User: The target is the bacterial ribonuclease P protein component: MSQQKLPKYFYSSKNLRLFYIASEPSGLRLSVPKKLFRLAVDRNRIKRQIKEIFRTNDLYFQKGCFVVMVYKPFCKLSYREASFEIVKAVKSSLNNNKAPK
The starting minibinder is: SEEGKDVEMNPLAAIHLLLRNAGAAGEEEQVESLIELMKEVADAIELEDVREFAEAFEELAKGSELLKKKKKKVDAVIDYLIEKLKKEEAAAQ

Modelled complex:
């Protein structure tokens, strides 16, 4: 019954960091750092790609907010590769003990 | 709800929200891990985002009993952020 110990936390790889914040309203927030991606065209393309991955995989249905920070190696991923990793990242971040009560 | 999608976020602010939640839940190992992560994330983002967060983080840490108990680690991160700001602003000039 008491379930306050669930780590609300992150996924980490060379391509991205993903943070899950259960206490925030449902949503997706993106960080495509200008320091890592100097061209606005590239940042906007990456943002669109991640939003589409969330939409097509129904990842918006989670309670809480996902924050995705992208690192430079992410741009080498195909759409399929990026999709698989983001889905994996979401699953990993939802809880370490898992169990909704 | 965010069906409309795109909201930019300073990732240091995201870590702080996780710190606040972990602190309220008494998750001490999580708090320590998130404090250490701040340095890595600060190295990857724009200097103006680091400055904005550094100014806010010190005040927010005062509002958390767990972060007060971790004052030494919190202060070390604040010092790291400030020193990074000094070095990078000097290099830019």
């Amino acid at each position: 019954m008491s379930q306050q110990k669930l780590p609300k936390y992150f996924y980490s790889s060379k391509n991205l960091r993903l943070f899950y914040i259960a206490s925030e309203p449902s949503g997706l927030r993106l960080s495509v750092p200008k320091k890592l991606f100097r061209l606005a065209v590239d940042r906007n393309r990456i943002k669109r790609q991640i939003k589409e991955i969330f939409r097509t995989n129904d990842l918006y249905f989670q309670k809480g907010c996902f924050v995705v920070m992208v690192y430079k190696p992410f741009c080498k991923l195909s759409y399929r590769e990026a999709s698989f990793e983001i889905v994996k990242a979401v699953k990993s971040s939802l809880n370490n003990n898992k169990a909704p009560k | 709800s965010e069906e409309g999608k795109d909201v930019e976020m300073n990732p240091l602010a995201a870590i702080h929200l996780l710190l606040r939640n972990a602190g309220a839940a008494g998750e001490e190992e999580q708090v320590e891990s998130l404090i250490e992560l701040m340095k890595e994330v600060a190295d990857a983002i724009e200097l103006e985002d680091v400055r904005e967060f550094a100014e806010a983080f010190e005040e927010l840490a005062k509002g958390s009993e767990l972060l007060k108990k971790k004052k030494k680690k919190v202060d070390a991160v604040i010092d790291y952020l400030i020193e990074k700001l000094k070095k990078e602003e000097a290099a830019a000039q």

Advisor: The structures and binding changes here all come from a model's assessment of each variant's interface, not from measurement.

User: What does I15L do in the binder's first helix?

Advisor: It is predicted to be harmless, with no real gain, so the starting design remains the parent. Leucine rests against the target's Phe19 as isoleucine does, although the binder's Leu37 loses touch with that ring. Either hydrophobic shape seems to suit this aromatic surface.

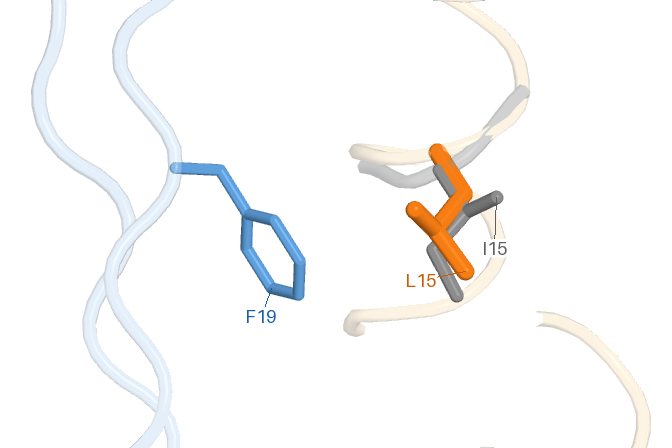
I15L beside the target's Phe19, with the old side chain gray, the new one orange and target residues blue. Only one of the repeated predictions is pictured each time, with dashes for its possible hydrogen bonds; the discussion ignores those that don't recur across predictions.

User: What about K5E/I45Y, both in loops?

Advisor: The pair is predicted to be harmful and is dropped. In the parent, Lys5 only grazes the target's Leu28, and Ile45 lightly brushes its Pro33, Lys35 and Met69. The mutant has no reliable pose, so the fault could lie with the charge reversal, the bulky ring or both.

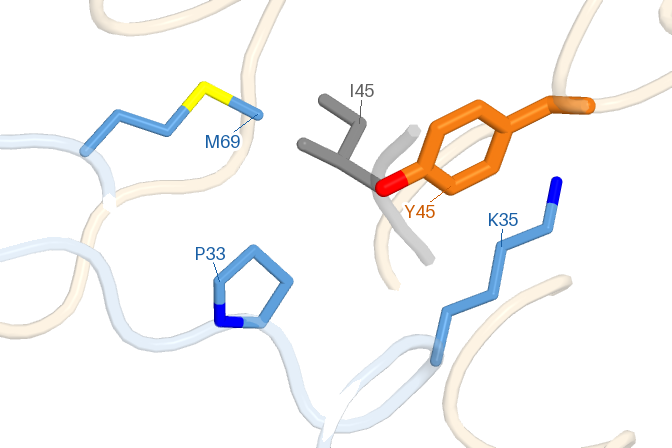
I45Y laid onto the parent's pose, with the target's Pro33, Lys35 and Met69.

User: How does L18F fare in the first helix?

Advisor: This replacement is predicted to be harmful, and Leu18 stays. The leucine lies against Phe19 and Ile21 on a target strand, whereas the mutant cannot be placed with confidence. Phenylalanine is also hydrophobic, so its larger, rigid ring may simply fit poorly.

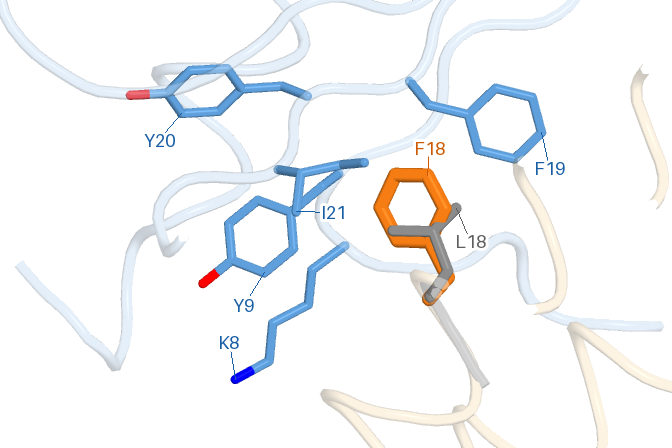
L18F with the target's Lys8, Tyr9, Phe19, Tyr20 and Ile21.

User: And I15R, back at position 15?

Advisor: Arginine there is predicted to be very harmful and is not kept. Ile15's packing on the target's Phe19 gives way to an uncertain pose. Since leucine is tolerated, the likely problem is a long, charged side chain on a nonpolar patch.

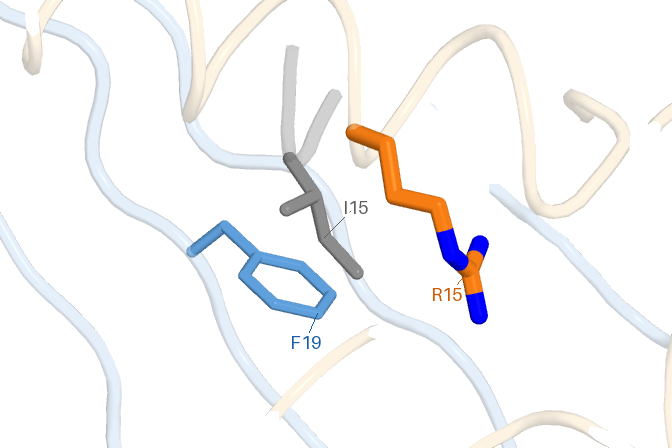
I15R laid onto the parent's pose, beside the target's Phe19.

User: What happens with K84D, in the fourth helix?

Advisor: It is predicted to be very helpful, and this mutant becomes the parent. Lys84 sits near the target's Lys35, positive against positive. Aspartate makes no lasting contact of its own, so the benefit probably comes from removing repulsion.

The binder's loop also settles in: Ala44 meets the target's Pro33, and the Ile45 backbone hydrogen-bonds to its Lys35. Meanwhile, the binder's Pro11, Leu37 and Val41 lose their packing on the target's Ser31, Phe19 and Met69, respectively.

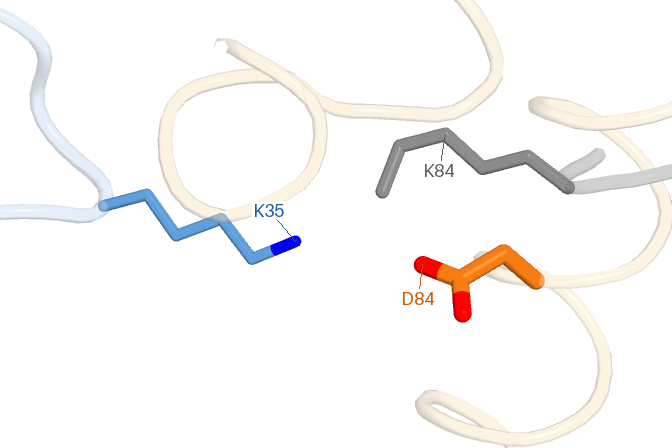
K84D near the target's Lys35.

User: How about E29S/A44K, in the second helix and the following loop?

Advisor: Together they are predicted to be very harmful, so the parent stands. Serine gives up Glu29's salt bridge to the target's Lys5. Lysine keeps Ala44's contacts with the target's Pro33 and Leu36 and reaches Tyr71, but brings positive charge back near its Lys35. Either replacement could be responsible.

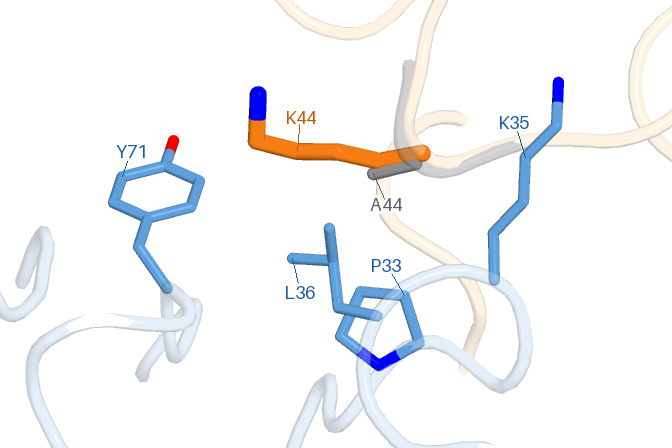
A44K among the target's Pro33, Lys35, Leu36 and Tyr71.

User: What does D6Q do in the binder's strand?

Advisor: The prediction is neutral, and the parent is unchanged. Asp6 lies against the target's Lys51, while glutamine finds no steady partner. Elsewhere, the binder's Leu17 trades the target's Glu24 for Arg29, and Leu37 regains the target's Phe19. The negative charge at position 6 appears dispensable.

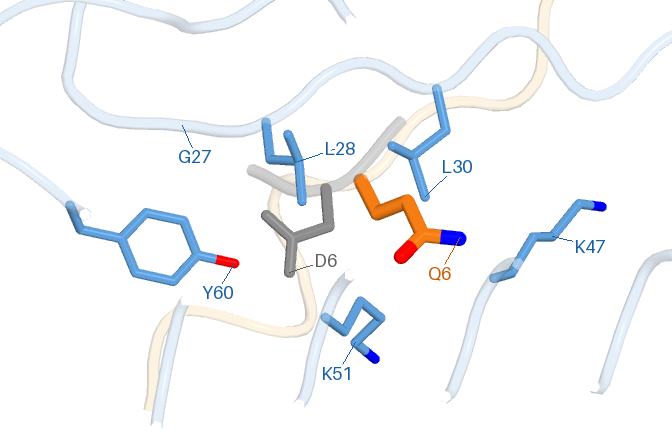
D6Q with the target's Gly27, Leu28, Leu30, Lys47, Lys51 and Tyr60.

User: And A44R by itself?

Advisor: It is predicted to be very harmful, so Ala44 stays. Like lysine, arginine retains the target's Pro33 and Leu36 and adds Tyr71, yet the added contact brings no benefit. A long, positive side chain probably sits badly near the target's Lys35. That suggests A44K could account for the earlier pair's loss, though it does not clear E29S.

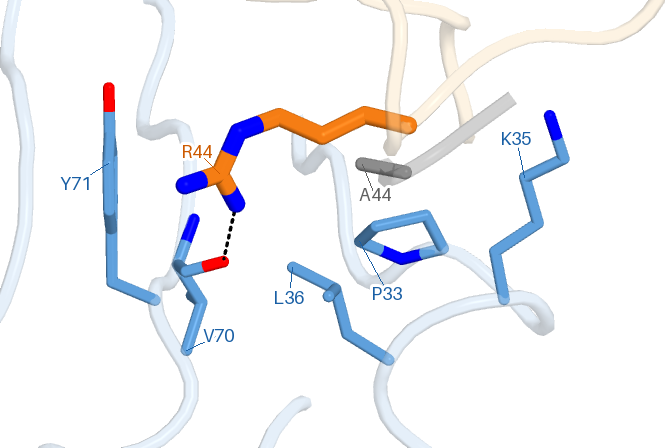
A44R among the target's Pro33, Lys35, Leu36, Val70 and Tyr71.

User: What about D6L in the strand?

Advisor: Leucine is predicted to be helpful and is carried forward in the new parent. Where aspartate packs only on the target's Lys51, leucine nestles against Leu28, Lys47 and Lys51. The binder's Leu17 also picks up the target's Arg29.

Lysine has a hydrocarbon stem beneath its charged tip, so this site can offer a nonpolar surface. Because glutamine also removes the charge but gains nothing, hydrophobic packing is the likely explanation.

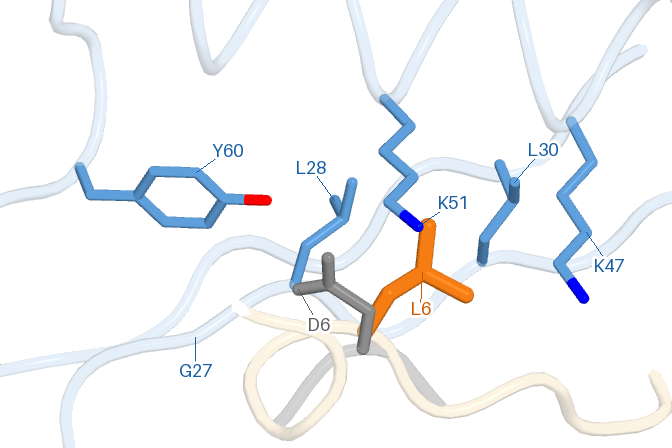
D6L with the target's Gly27, Leu28, Leu30, Lys47, Lys51 and Tyr60.

User: How does the loop take I45V?

Advisor: This one is predicted to be harmless, but offers no advantage and is not adopted. Both residues hydrogen-bond to the target's Lys35 through their backbone, which plausibly explains why trimming the side chain matters so little.

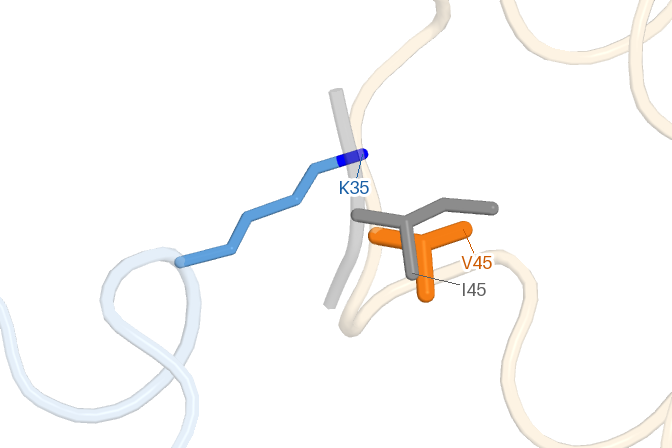
I45V beside the target's Lys35.

User: What about E3K, near the binder's N-terminus?

Advisor: Reversing this charge is predicted to be harmless, and the parent stays as it is. Glu3 has no stable contact, and lysine merely skims the target's Ser26, Tyr60, Phe61 and Gln62. The position seems too peripheral to matter much.

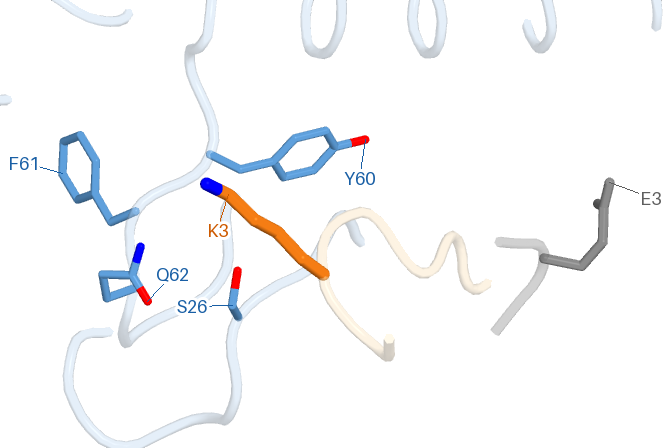
E3K, with the old binder laid onto the new pose, near the target's Ser26, Tyr60, Phe61 and Gln62.

User: What comes of L17D/E27R, in the first helix and the loop after it?

Advisor: The combination is predicted to be very harmful and is discarded. Leu17 normally packs on the target's Ile21, Glu24 and Arg29, Glu27 has no steady partner, and the mutant yields no dependable pose. Aspartate would remove a hydrophobic contact and put negative charge near the target's Glu24. That makes it the likelier cause, though neither replacement is tested alone.

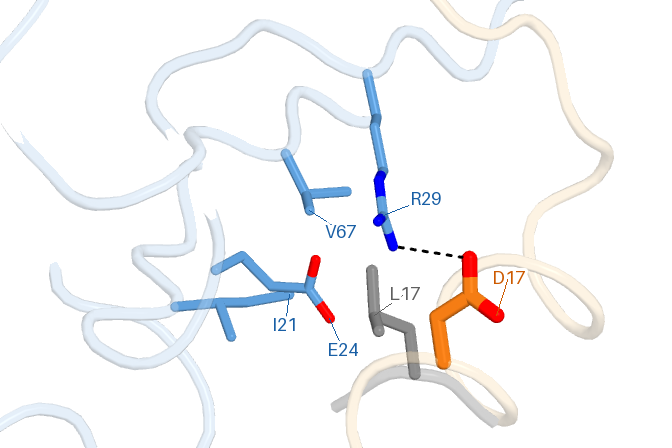
L17D with the target's Ile21, Glu24, Arg29 and Val67.

User: And A14Q/N21H, both in the first helix?

Advisor: This pair is predicted to be helpful, and both replacements enter the parent. Ala14 hardly reaches the target's Val67. Glutamine extends far enough to pack on Val67 and Met69, while hydrogen-bonding to Ser31 and the backbone of Arg29 and Val68. Histidine preserves Asn21's packing on the target's Ile21 and its hydrogen bond to Ser23, then adds packing and hydrogen bonding with Glu24.

Elsewhere, the binder's Pro11 regains the target's Ser31, while Leu6 loses the target's Lys47 and Met9 loses a backbone bond to Ser31. Both new side chains appear to combine a closer fit with satisfied polar groups, but the credit cannot be divided.

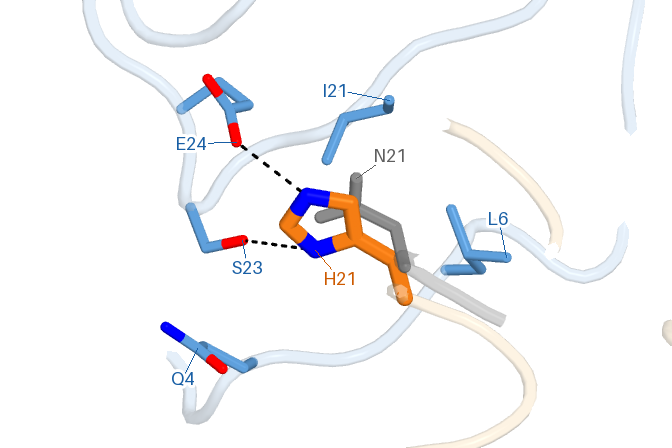
N21H with the target's Gln4, Leu6, Ile21, Ser23 and Glu24.

User: What does M9D do, just after the strand?

Advisor: It is predicted to be harmful, so Met9 remains. Aspartate keeps the backbone hydrogen bond with the target's Leu30 and adds a backbone bond to Ser31, but loses methionine's packing on Arg29 and forms no salt bridge in exchange. The binder's Lys5 also leaves the target's Tyr60. Despite scattered new contacts elsewhere, covering the target arginine's stem seems to be worth more than offering it an opposite charge.

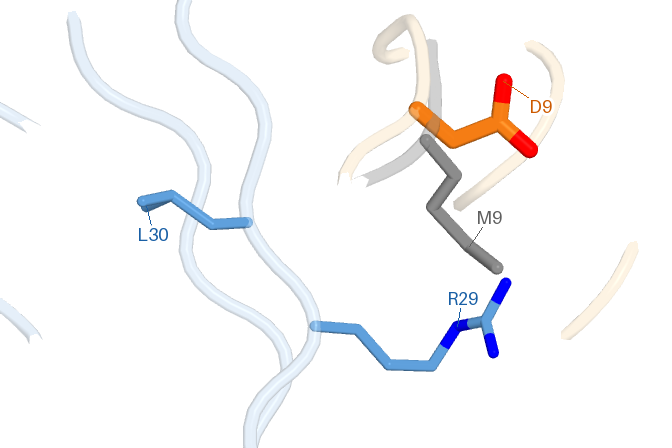
M9D beside the target's Arg29 and Leu30.

User: How about K5L, just before the strand?

Advisor: Leucine is predicted to be harmless here, with no clear improvement, so the parent keeps Lys5. Both residues pair their backbone with the target's Leu28 and pack on its Tyr60. Leucine also touches Ser26 and Gly27, but the shared contacts apparently matter more.

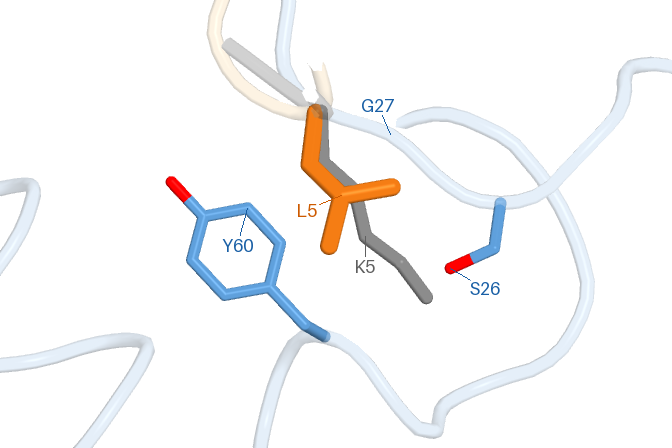
K5L with the target's Ser26, Gly27 and Tyr60.

User: And E8K, in the strand itself?

Advisor: This replacement is predicted to be very harmful and is left out. Glu8 packs against the target's Lys47 and forms a salt bridge with it, while the mutant has no trustworthy pose. Turning that attraction into repulsion is the probable cause.

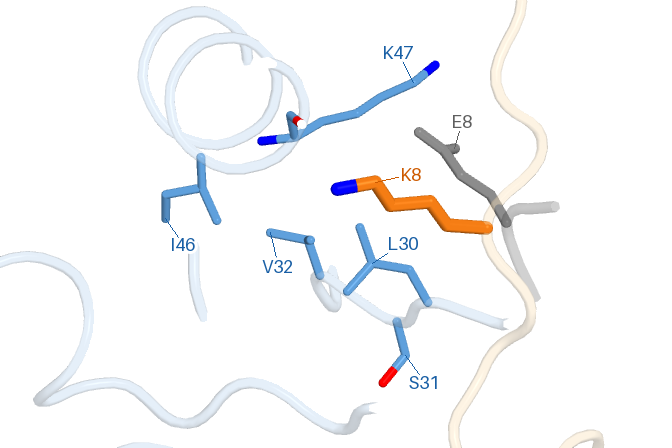
E8K laid onto the parent's pose, with the target's Leu30, Ser31, Val32, Ile46 and Lys47.

User: Which design is best overall?

Advisor: The parent carrying D6L/A14Q/N21H/K84D has a confidently modelled interface and is predicted to bind far better than the start.
Its sequence is: SEEGKLVEMNPLAQIHLLLRHAGAAGEEEQVESLIELMKEVADAIELEDVREFAEAFEELAKGSELLKKKKKKVDAVIDYLIEDLKKEEAAAQ

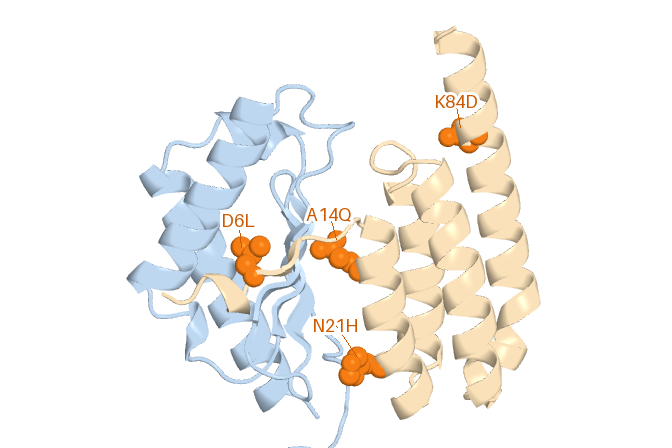
The whole final complex, with the target pale blue, the binder pale orange and the side chains that differ from the start as orange spheres.

User: What does this target want from a binder?

Advisor: The predictions favor a binder whose residues 5 to 9 pair through their backbone with the target's Leu28 and Leu30. Along that stretch, they favor leucine at 6 against the target's Leu28, Leu30 and Lys51, glutamate at 8 facing its Lys47, and methionine at 9 over its Arg29.

On the first helix, they favor aliphatic side chains at 15, 17 and 18, covering the target's Phe19, Ile21, Val67 and Met69, with Gln14 and His21 together supplying hydrogen bonds. The binder's Arg20 and Glu40 form salt bridges with the target's Glu24 and Arg17. Near the target's Lys35, the preference is for a small residue at 44, a backbone hydrogen bond from 45 and acidic neighbors such as Asp84 and Glu88.

Binder positions 3, 5 and 45 tolerate the single replacements tried. The predictions argue against positive charge at 8, 15, 44 or 84, phenylalanine at 18, and aspartate at 9 and probably 17.